User: How does this 91-residue minibinder sit on its target, a gammaproteobacterial 6-O-methylguanine DNA-protein cysteine methyltransferase?

Target: MTNLTDDKDDRIRQVIAMIPEGRVSTYGNVARMAGLPGYARYVGHLLKHQDACSTLPWHRVISSTGKISLPVDSVSHSLQQQKLEAEGIVFRNGKIDLALYGWLTHNR

Starting design: VSAKERKAWFRLLGSLDGYFAPFYRFLSQLENATKKEKKSNLEVFGIILEILEEEAEAAAEYDPEAAKRALQKLEKFKKTLEEKRRKLEAQ

Here is the predicted structure of the unmutated complex.
């Protein structure tokens, strides 16, 4: 159990590190690619506790509806949107088109 | 070609384009990784390859030529992954 927690975190970080610039994935698909289907909330937990000095592209993980999950008026929401826009991602009505920008976000 | 077929095809192509560069970069970085790190990385790559194979097979209904090319590329990566797994188990 204790080793399982470290392994889960390492797998999730590896998947996030692989998301290409200009692409996004979802919490559920990150969990699936890490071998942890159904662990979308756990992925969100890791993102909530990420170190500000982290070099992992946490900003490339969004909801399955194509929205940033952070509160719309928060500084963190604005920062994540700015990072994604700097990579060439276009928001339409607060949403990212996953068919266009999704990386391994296909239904299974 | 229907909108459903086009959408499946775009998702497959986008996934392949974004997969290959990170795959080779991570394989290069594994040279200095611990045995535990190598095993974990290889497992994640294996899962991602399985997902991509499923996507390519699903896309074959709509664009069999693109699916065939994707599966051929994926087979090369799959063989590389199996070789790395075999070497790790021999240590």
């Amino acid at each position: 159990m204790t080793n399982l927690t470290d392994d889960k975190d390492d797998r999730i970080r590896q998947v996030i590190a692989m998301i290409p610039e200009g692409r996004v994935s979802t919490y559920g698909n990150v969990a699936r690619m890490a071998g942890l289907p159904g662990y979308a909330r756990y992925v969100g937990h890791l993102l909530k506790h990420q170190d500000a000095c982290s070099t992992l592209p946490w900003h490339r993980v969004i909801s399955s509806t194509g929205k940033i999950s952070l509160p719309v008026d928060s500084v963190s929401h604005s920062l994540q949107q700015q990072k994604l826009e700097a990579e060439g991602i276009v928001f339409r009505n607060g949403k990212i088109d996953l068919a266009l920008y999704g990386w391994l976000t296909h239904n299974r | 070609v229907s909108a459903k077929e086009r959408k499946a095809w775009f998702r497959l192509l986008g996934s392949l384009d974004g997969y290959f560069a990170p795959f080779y970069r991570f394989l290069s970085q594994l040279e200095n990784a611990t045995k535990k790190e190598k095993k974990s990385n290889l497992e994640v790559f294996g899962i991602i390859l399985e997902i991509l194979e499923e996507e390519a097979e699903a896309a074959a209904e709509y664009d069999p030529e693109a699916a065939k090319r994707a599966l051929q590329k994926l087979e090369k990566f799959k063989k590389t992954l199996e070789e790395k797994r075999r070497k790790l188990e021999a240590q």

Reply: It uses two helices. Binder Tyr19, Phe26, Phe45 and Ile48 gather around target Met18, while binder Ile47, Ile48 and Ile51 cover target Met33. Binder Glu43 forms a salt bridge with target Arg11. Every structure and binding outcome here comes from computation, not experiment.

User: If Lys7Asp and Glu55Pro were the binder's only changes, would binding stay the same?

Reply: No, it is predicted to decrease. Lys7 originally rests on target Ala99 and Glu55 on target His106, but the mutant cannot be placed reliably. Proline may disrupt the second helix, though the charge reversal could also matter.

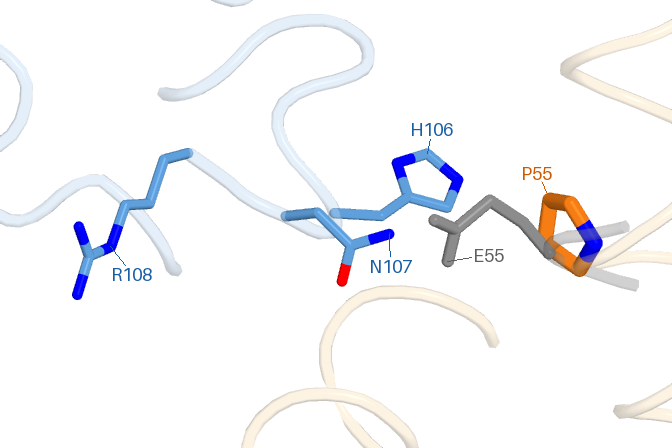
Glu55Pro near target His106, Asn107 and Arg108, with the old side chain gray, the new orange and target residues blue. Throughout, dashed lines are the polar contacts of just the one model drawn; only those that persist from model to model count as bonds in the text.

User: Claim: the Arg11Leu, Glu55Ala mutant and the starting design bind about equally. True or false?

Reply: False; predicted binding is worse. The changes replace binder Arg11, which grazes target Ala99, and the side chain lying against target His106. No dependable arrangement emerges to show which matters.

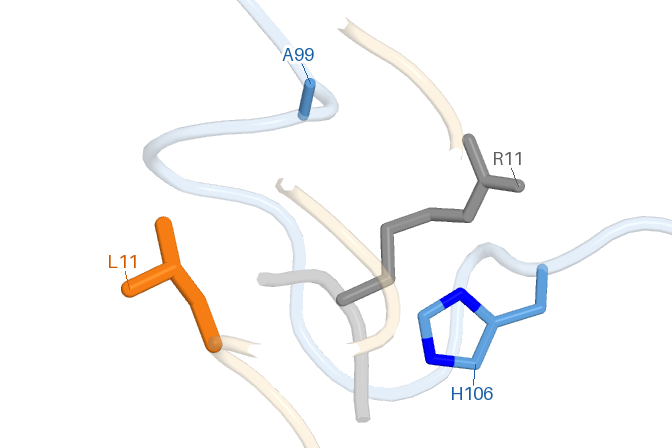
Arg11Leu, overlaid on the earlier design's pose, with target Ala99 and His106.

User: Would Trp9Tyr bind more weakly or more strongly?

Reply: Probably neither; the predictions are roughly equal. Neither ring keeps a steady hold on the target.

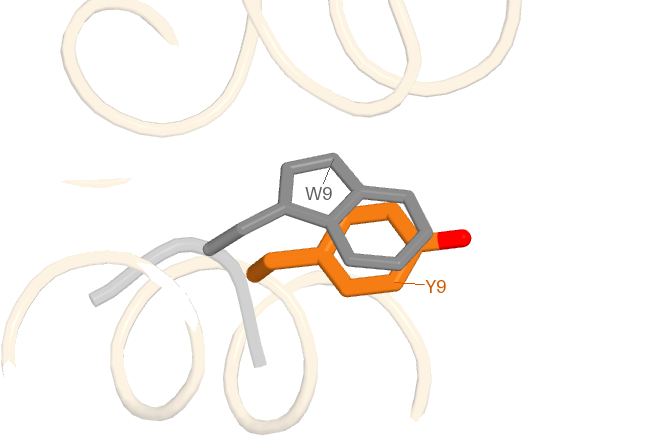
Trp9Tyr, with no target residue close enough to draw.

User: Would Ala8Tyr with Ser40Ile leave binding unchanged?

Reply: No, predicted binding increases, making this the best design so far. Ala8 has no lasting contact, whereas Tyr8 lies against target Thr105 and hydrogen-bonds to its backbone. Ser40 only skims the surface, while Ile40 settles against target Asp7, Asp10 and Arg11. Both larger side chains plausibly fill unused space, but neither can take the credit alone.

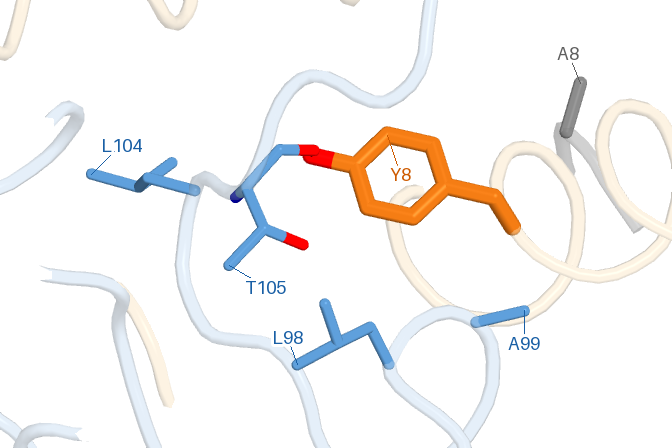
Ala8Tyr, with the old binder overlaid on the new pose, beside target Leu98, Ala99, Leu104 and Thr105.

User: True or false: adding Ile40Arg and Asn41Phe to that design makes little difference.

Reply: True, as modelled. Arg40 gives up target Asp7 but gains a salt bridge to target Asp10 and a hydrogen bond to target Gln14, which both Asn41 and Phe41 touch. The new polar links bring no net gain, and neither change is kept.

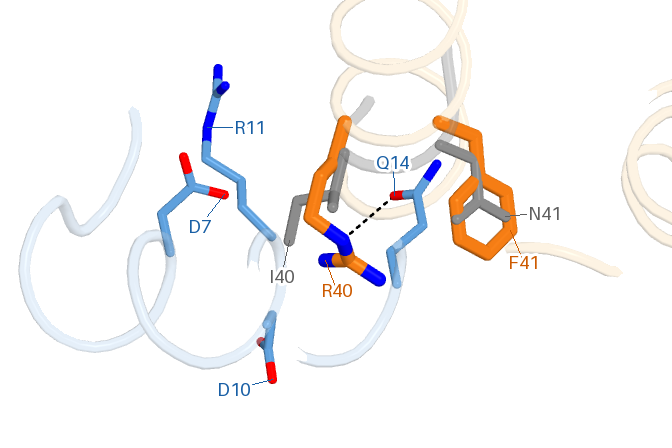
Ile40Arg and Asn41Phe with target Asp7, Asp10, Arg11 and Gln14.

User: Does Phe26Tyr weaken or strengthen binding?

Reply: Neither appreciably, by prediction. The ring stays on target Ala17 and Met18 and loses target Gln14. Phe26 remains.

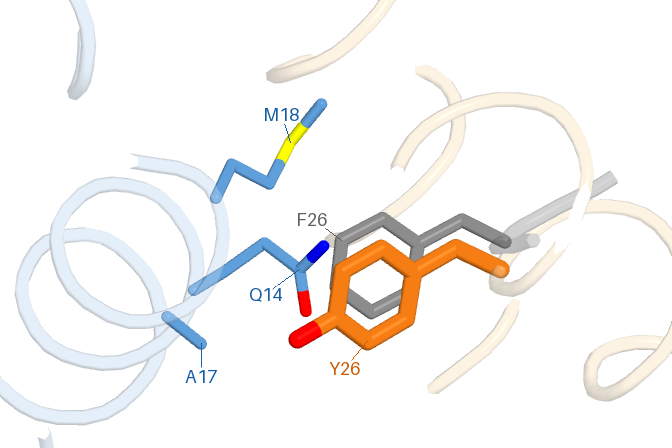
Phe26Tyr with target Gln14, Ala17 and Met18.

User: With Arg11Gln and Glu43Arg, would binding hold level?

Reply: Yes, it is expected to. Binder Gln11 keeps a hydrogen bond to the backbone of target Ala99, loses target Leu100 and removes a positive charge near target Arg23. Arg43 moves the salt bridge from target Arg11, now a like-charged neighbour, to target Asp7. Gains and losses may cancel, and neither change stays.

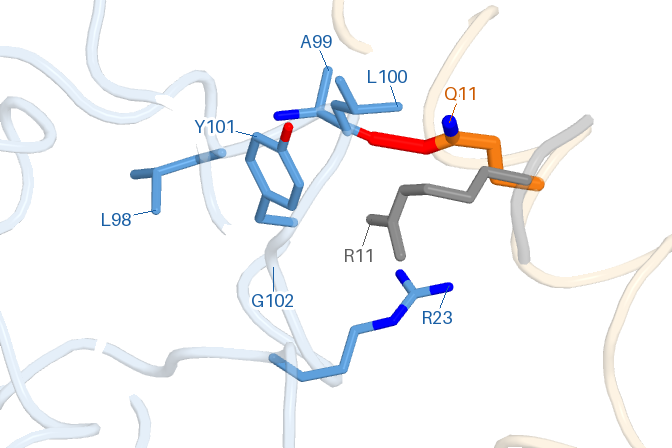
Arg11Gln with target Arg23 and Leu98 through Gly102.

User: Claim: the Pro22Ala, Phe26Leu mutant matches the best design so far. True or false?

Reply: False; it is predicted to bind worse. Ala22 loses proline's contact with target Met18, and Leu26 reaches that methionine but no longer target Gln14 or Ala17. The smaller side chains probably cover this patch less well.

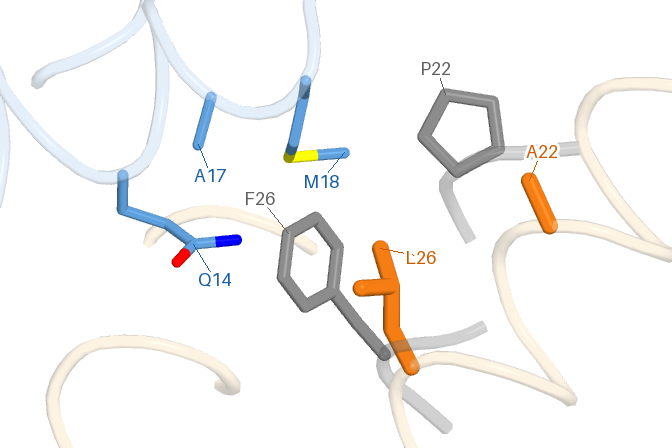
Pro22Ala and Phe26Leu with target Gln14, Ala17 and Met18.

User: Is the Lys4Met, Glu5Gln mutant weaker or stronger?

Reply: Its computed binding is roughly equal. Met4, like lysine, only brushes target Ala99. Gln5 gains a contact with target His106 without evident benefit, so both changes are dropped.

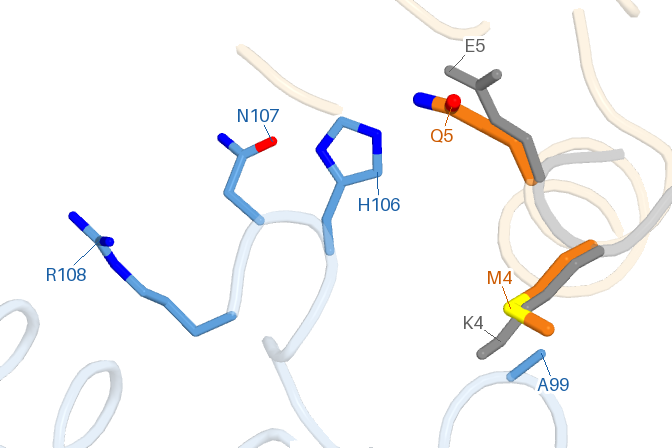
Lys4Met and Glu5Gln with target Ala99, His106, Asn107 and Arg108.

User: If Ile47Tyr were the only difference, would binding stay the same?

Reply: Yes, about the same in the prediction. Tyr47 trades target Met33 for target Ala34 and Gly35, apparently an even exchange. Ile47 stays.

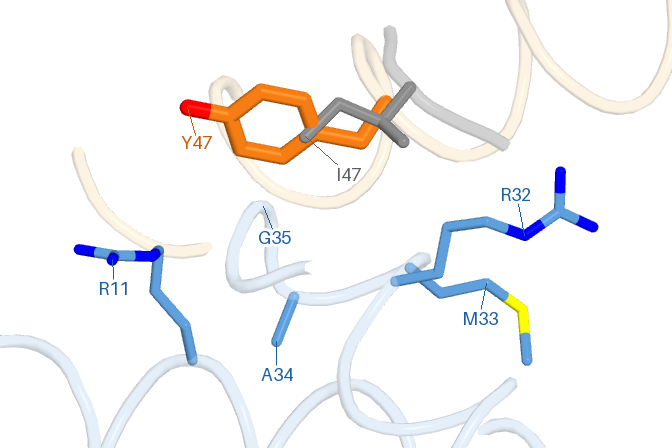
Ile47Tyr with target Arg11 and Arg32 through Gly35.

User: True or false: Ile48Leu leaves binding about equal.

Reply: False; modelled binding is worse. Leu48 keeps target Met18 and Met33 and adds target Trp103 and Leu104, but binder Tyr8 leaves target Thr105 and binder Lys36 loses a salt bridge to target Asp10. Leucine's different branching may shift how the helices sit.

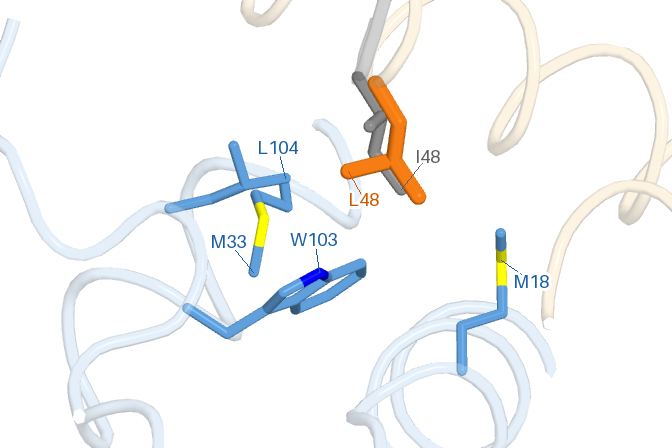
Ile48Leu with target Met18, Met33, Trp103 and Leu104.

User: Would Lys4Ile bind more weakly or more strongly?

Reply: Neither is expected, and Lys4 stays. Both side chains only graze target Ala99. Binder Tyr8 leaves target Thr105 here too, so that loss alone seems to cost little.

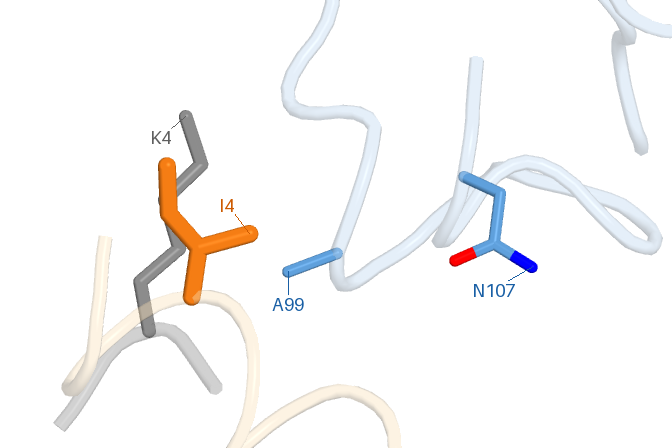
Lys4Ile with target Ala99 and Asn107.

User: Would binding remain the same with Glu5Tyr and Asn41Asp?

Reply: No, it is predicted to fall sharply. Beforehand, Glu5 has no regular partner and Asn41 lies against target Gln14; afterwards, the binder's placement is uncertain. A negative charge may be unwelcome at position 41, but the bulky Tyr5 could also be responsible.

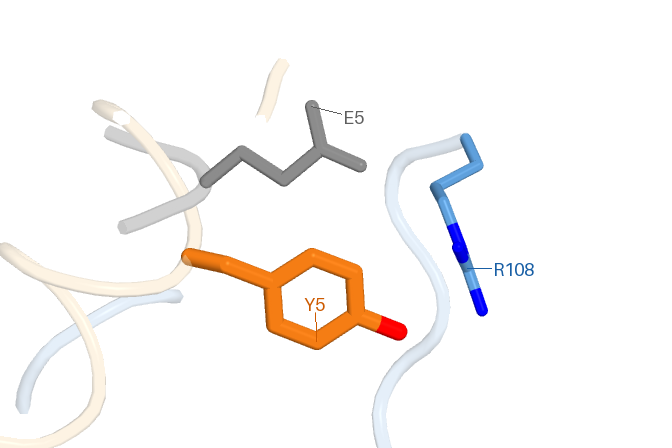
Glu5Tyr, overlaid on the earlier design's pose, with target Arg108.

User: Claim: Glu55Asn binds about as well as the best design so far. True or false?

Reply: False; it is predicted to bind better and is carried forward. The shorter Asn55 has less contact with target His106 than Glu55 does. Elsewhere, binder Lys7 reaches target Leu100, binder Ile48 reaches target Trp103, and binder Arg25 hydrogen-bonds to the backbone of target Ala17. A neutral, polar side chain here may let the binder settle better.

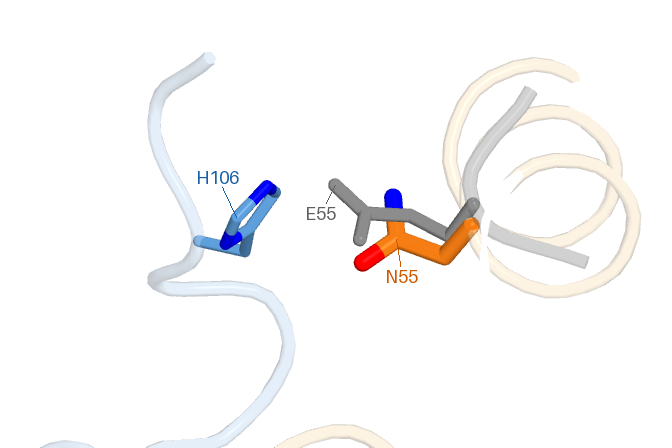
Glu55Asn with target His106.

User: Does adding Ile40Val and Ile47Glu weaken or strengthen binding?

Reply: It weakens predicted binding greatly. Ile40 covers target Asp7, Asp10 and Arg11, and Ile47 covers target Met33, but the mutant has no trustworthy docked position. Placing a charge against methionine is a plausible cost, though shortening residue 40 may contribute.

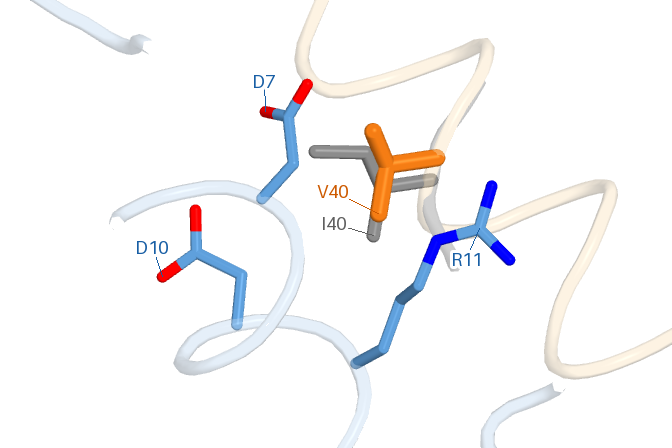
Ile40Val with target Asp7, Asp10 and Arg11.

User: If Arg11Val and Asn55Gln were the only differences, would binding stay level?

Reply: No, computed binding increases, and both changes are kept. Binder Val11 preserves the contact with target Leu100 while removing a like charge near target Arg23. Gln55, longer than asparagine, hydrogen-bonds to the backbone of target His106. Either or both could explain the gain.

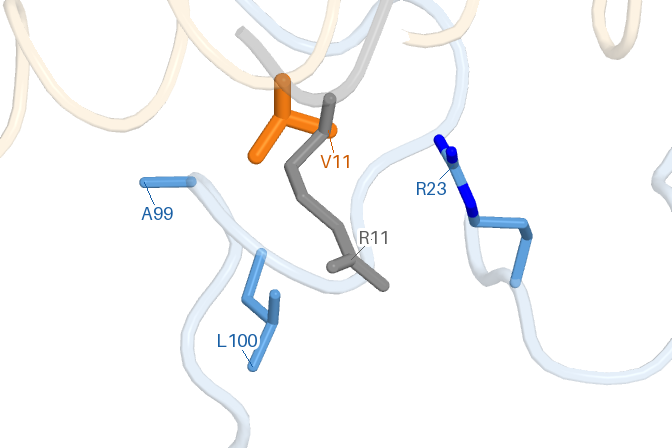
Arg11Val with target Arg23, Ala99 and Leu100.

User: True or false: Phe23Tyr binds about as well as that design.

Reply: False; it is predicted to bind far worse. Both rings rest on target Met18, so the contacts do not explain it. One possibility is the cost of burying a hydroxyl without a partner.

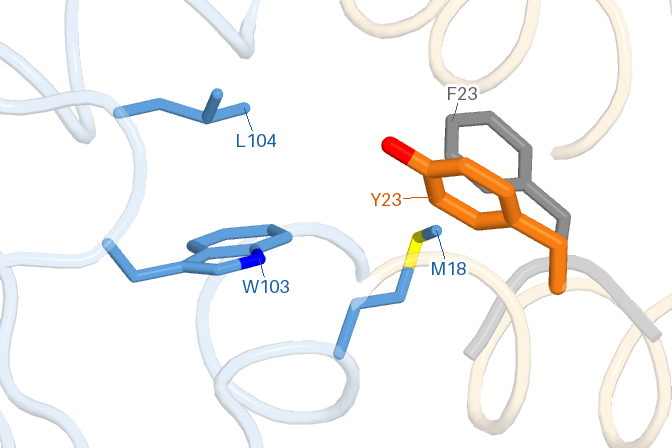
Phe23Tyr with target Met18, Trp103 and Leu104.

User: Would Phe26Tyr, made on the present best design, be weaker or stronger?

Reply: Weaker, according to the prediction. Tyr26 keeps target Ala17 and Met18 and even hydrogen-bonds to the alanine's backbone, so the contacts offer no clear cause. The same change is neutral in the earlier design, suggesting that its effect depends on the rest of the binder.

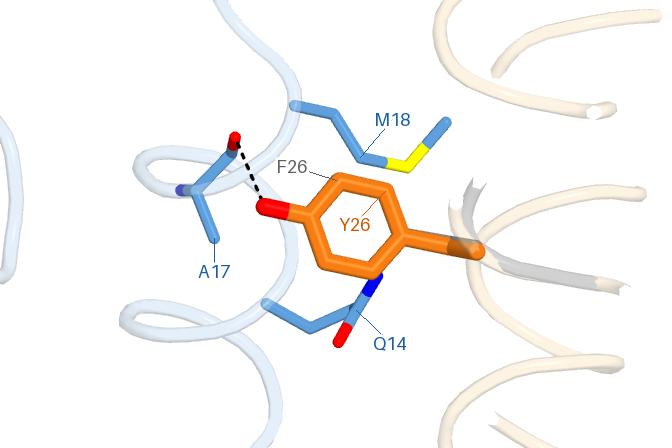
Phe26Tyr with target Gln14, Ala17 and Met18.

User: Which design is best overall?

Reply: The one carrying Ala8Tyr, Arg11Val, Ser40Ile and Glu55Gln. It is predicted to bind far better than the start, with a confidently modelled interface.

Final design: VSAKERKYWFVLLGSLDGYFAPFYRFLSQLENATKKEKKINLEVFGIILEILEEQAEAAAEYDPEAAKRALQKLEKFKKTLEEKRRKLEAQ

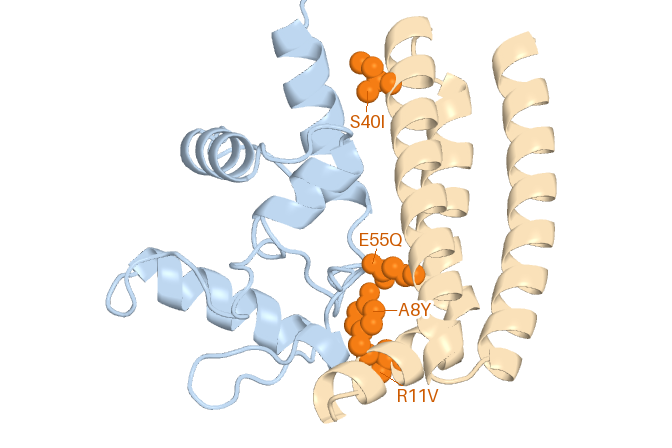
The final complex, with the target pale blue, the binder pale orange and side chains that differ from the start as orange spheres.

User: What does this target want from a binder?

Reply: The predictions favor a closely fitted nonpolar centre. Binder Pro22, Phe23, Phe26, Phe45 and Ile48 surround target Met18, the binder's isoleucines at 47, 48 and 51 cover target Met33, and binder Tyr19 and Leu52 meet the patch formed by target Trp103 and Leu104.

Around that centre, they favor a neutral amide at binder position 55, beside target His106. They also favor binder Tyr8 near target Thr105, binder Ile40 against target Asp7, Asp10 and Arg11, and a small, uncharged binder Val11 on target Leu100, although these three gain only as parts of paired changes.

In the binder, they argue against added hydroxyls at 23 and 26 and leucine at 48. Less certainly, since the changes come in pairs, they disfavor shrinking 22 and 26, acidic residues at 7, 41 or 47, and proline or alanine at 55. Around target Met18, even a conservative change that adds contacts can weaken predicted binding.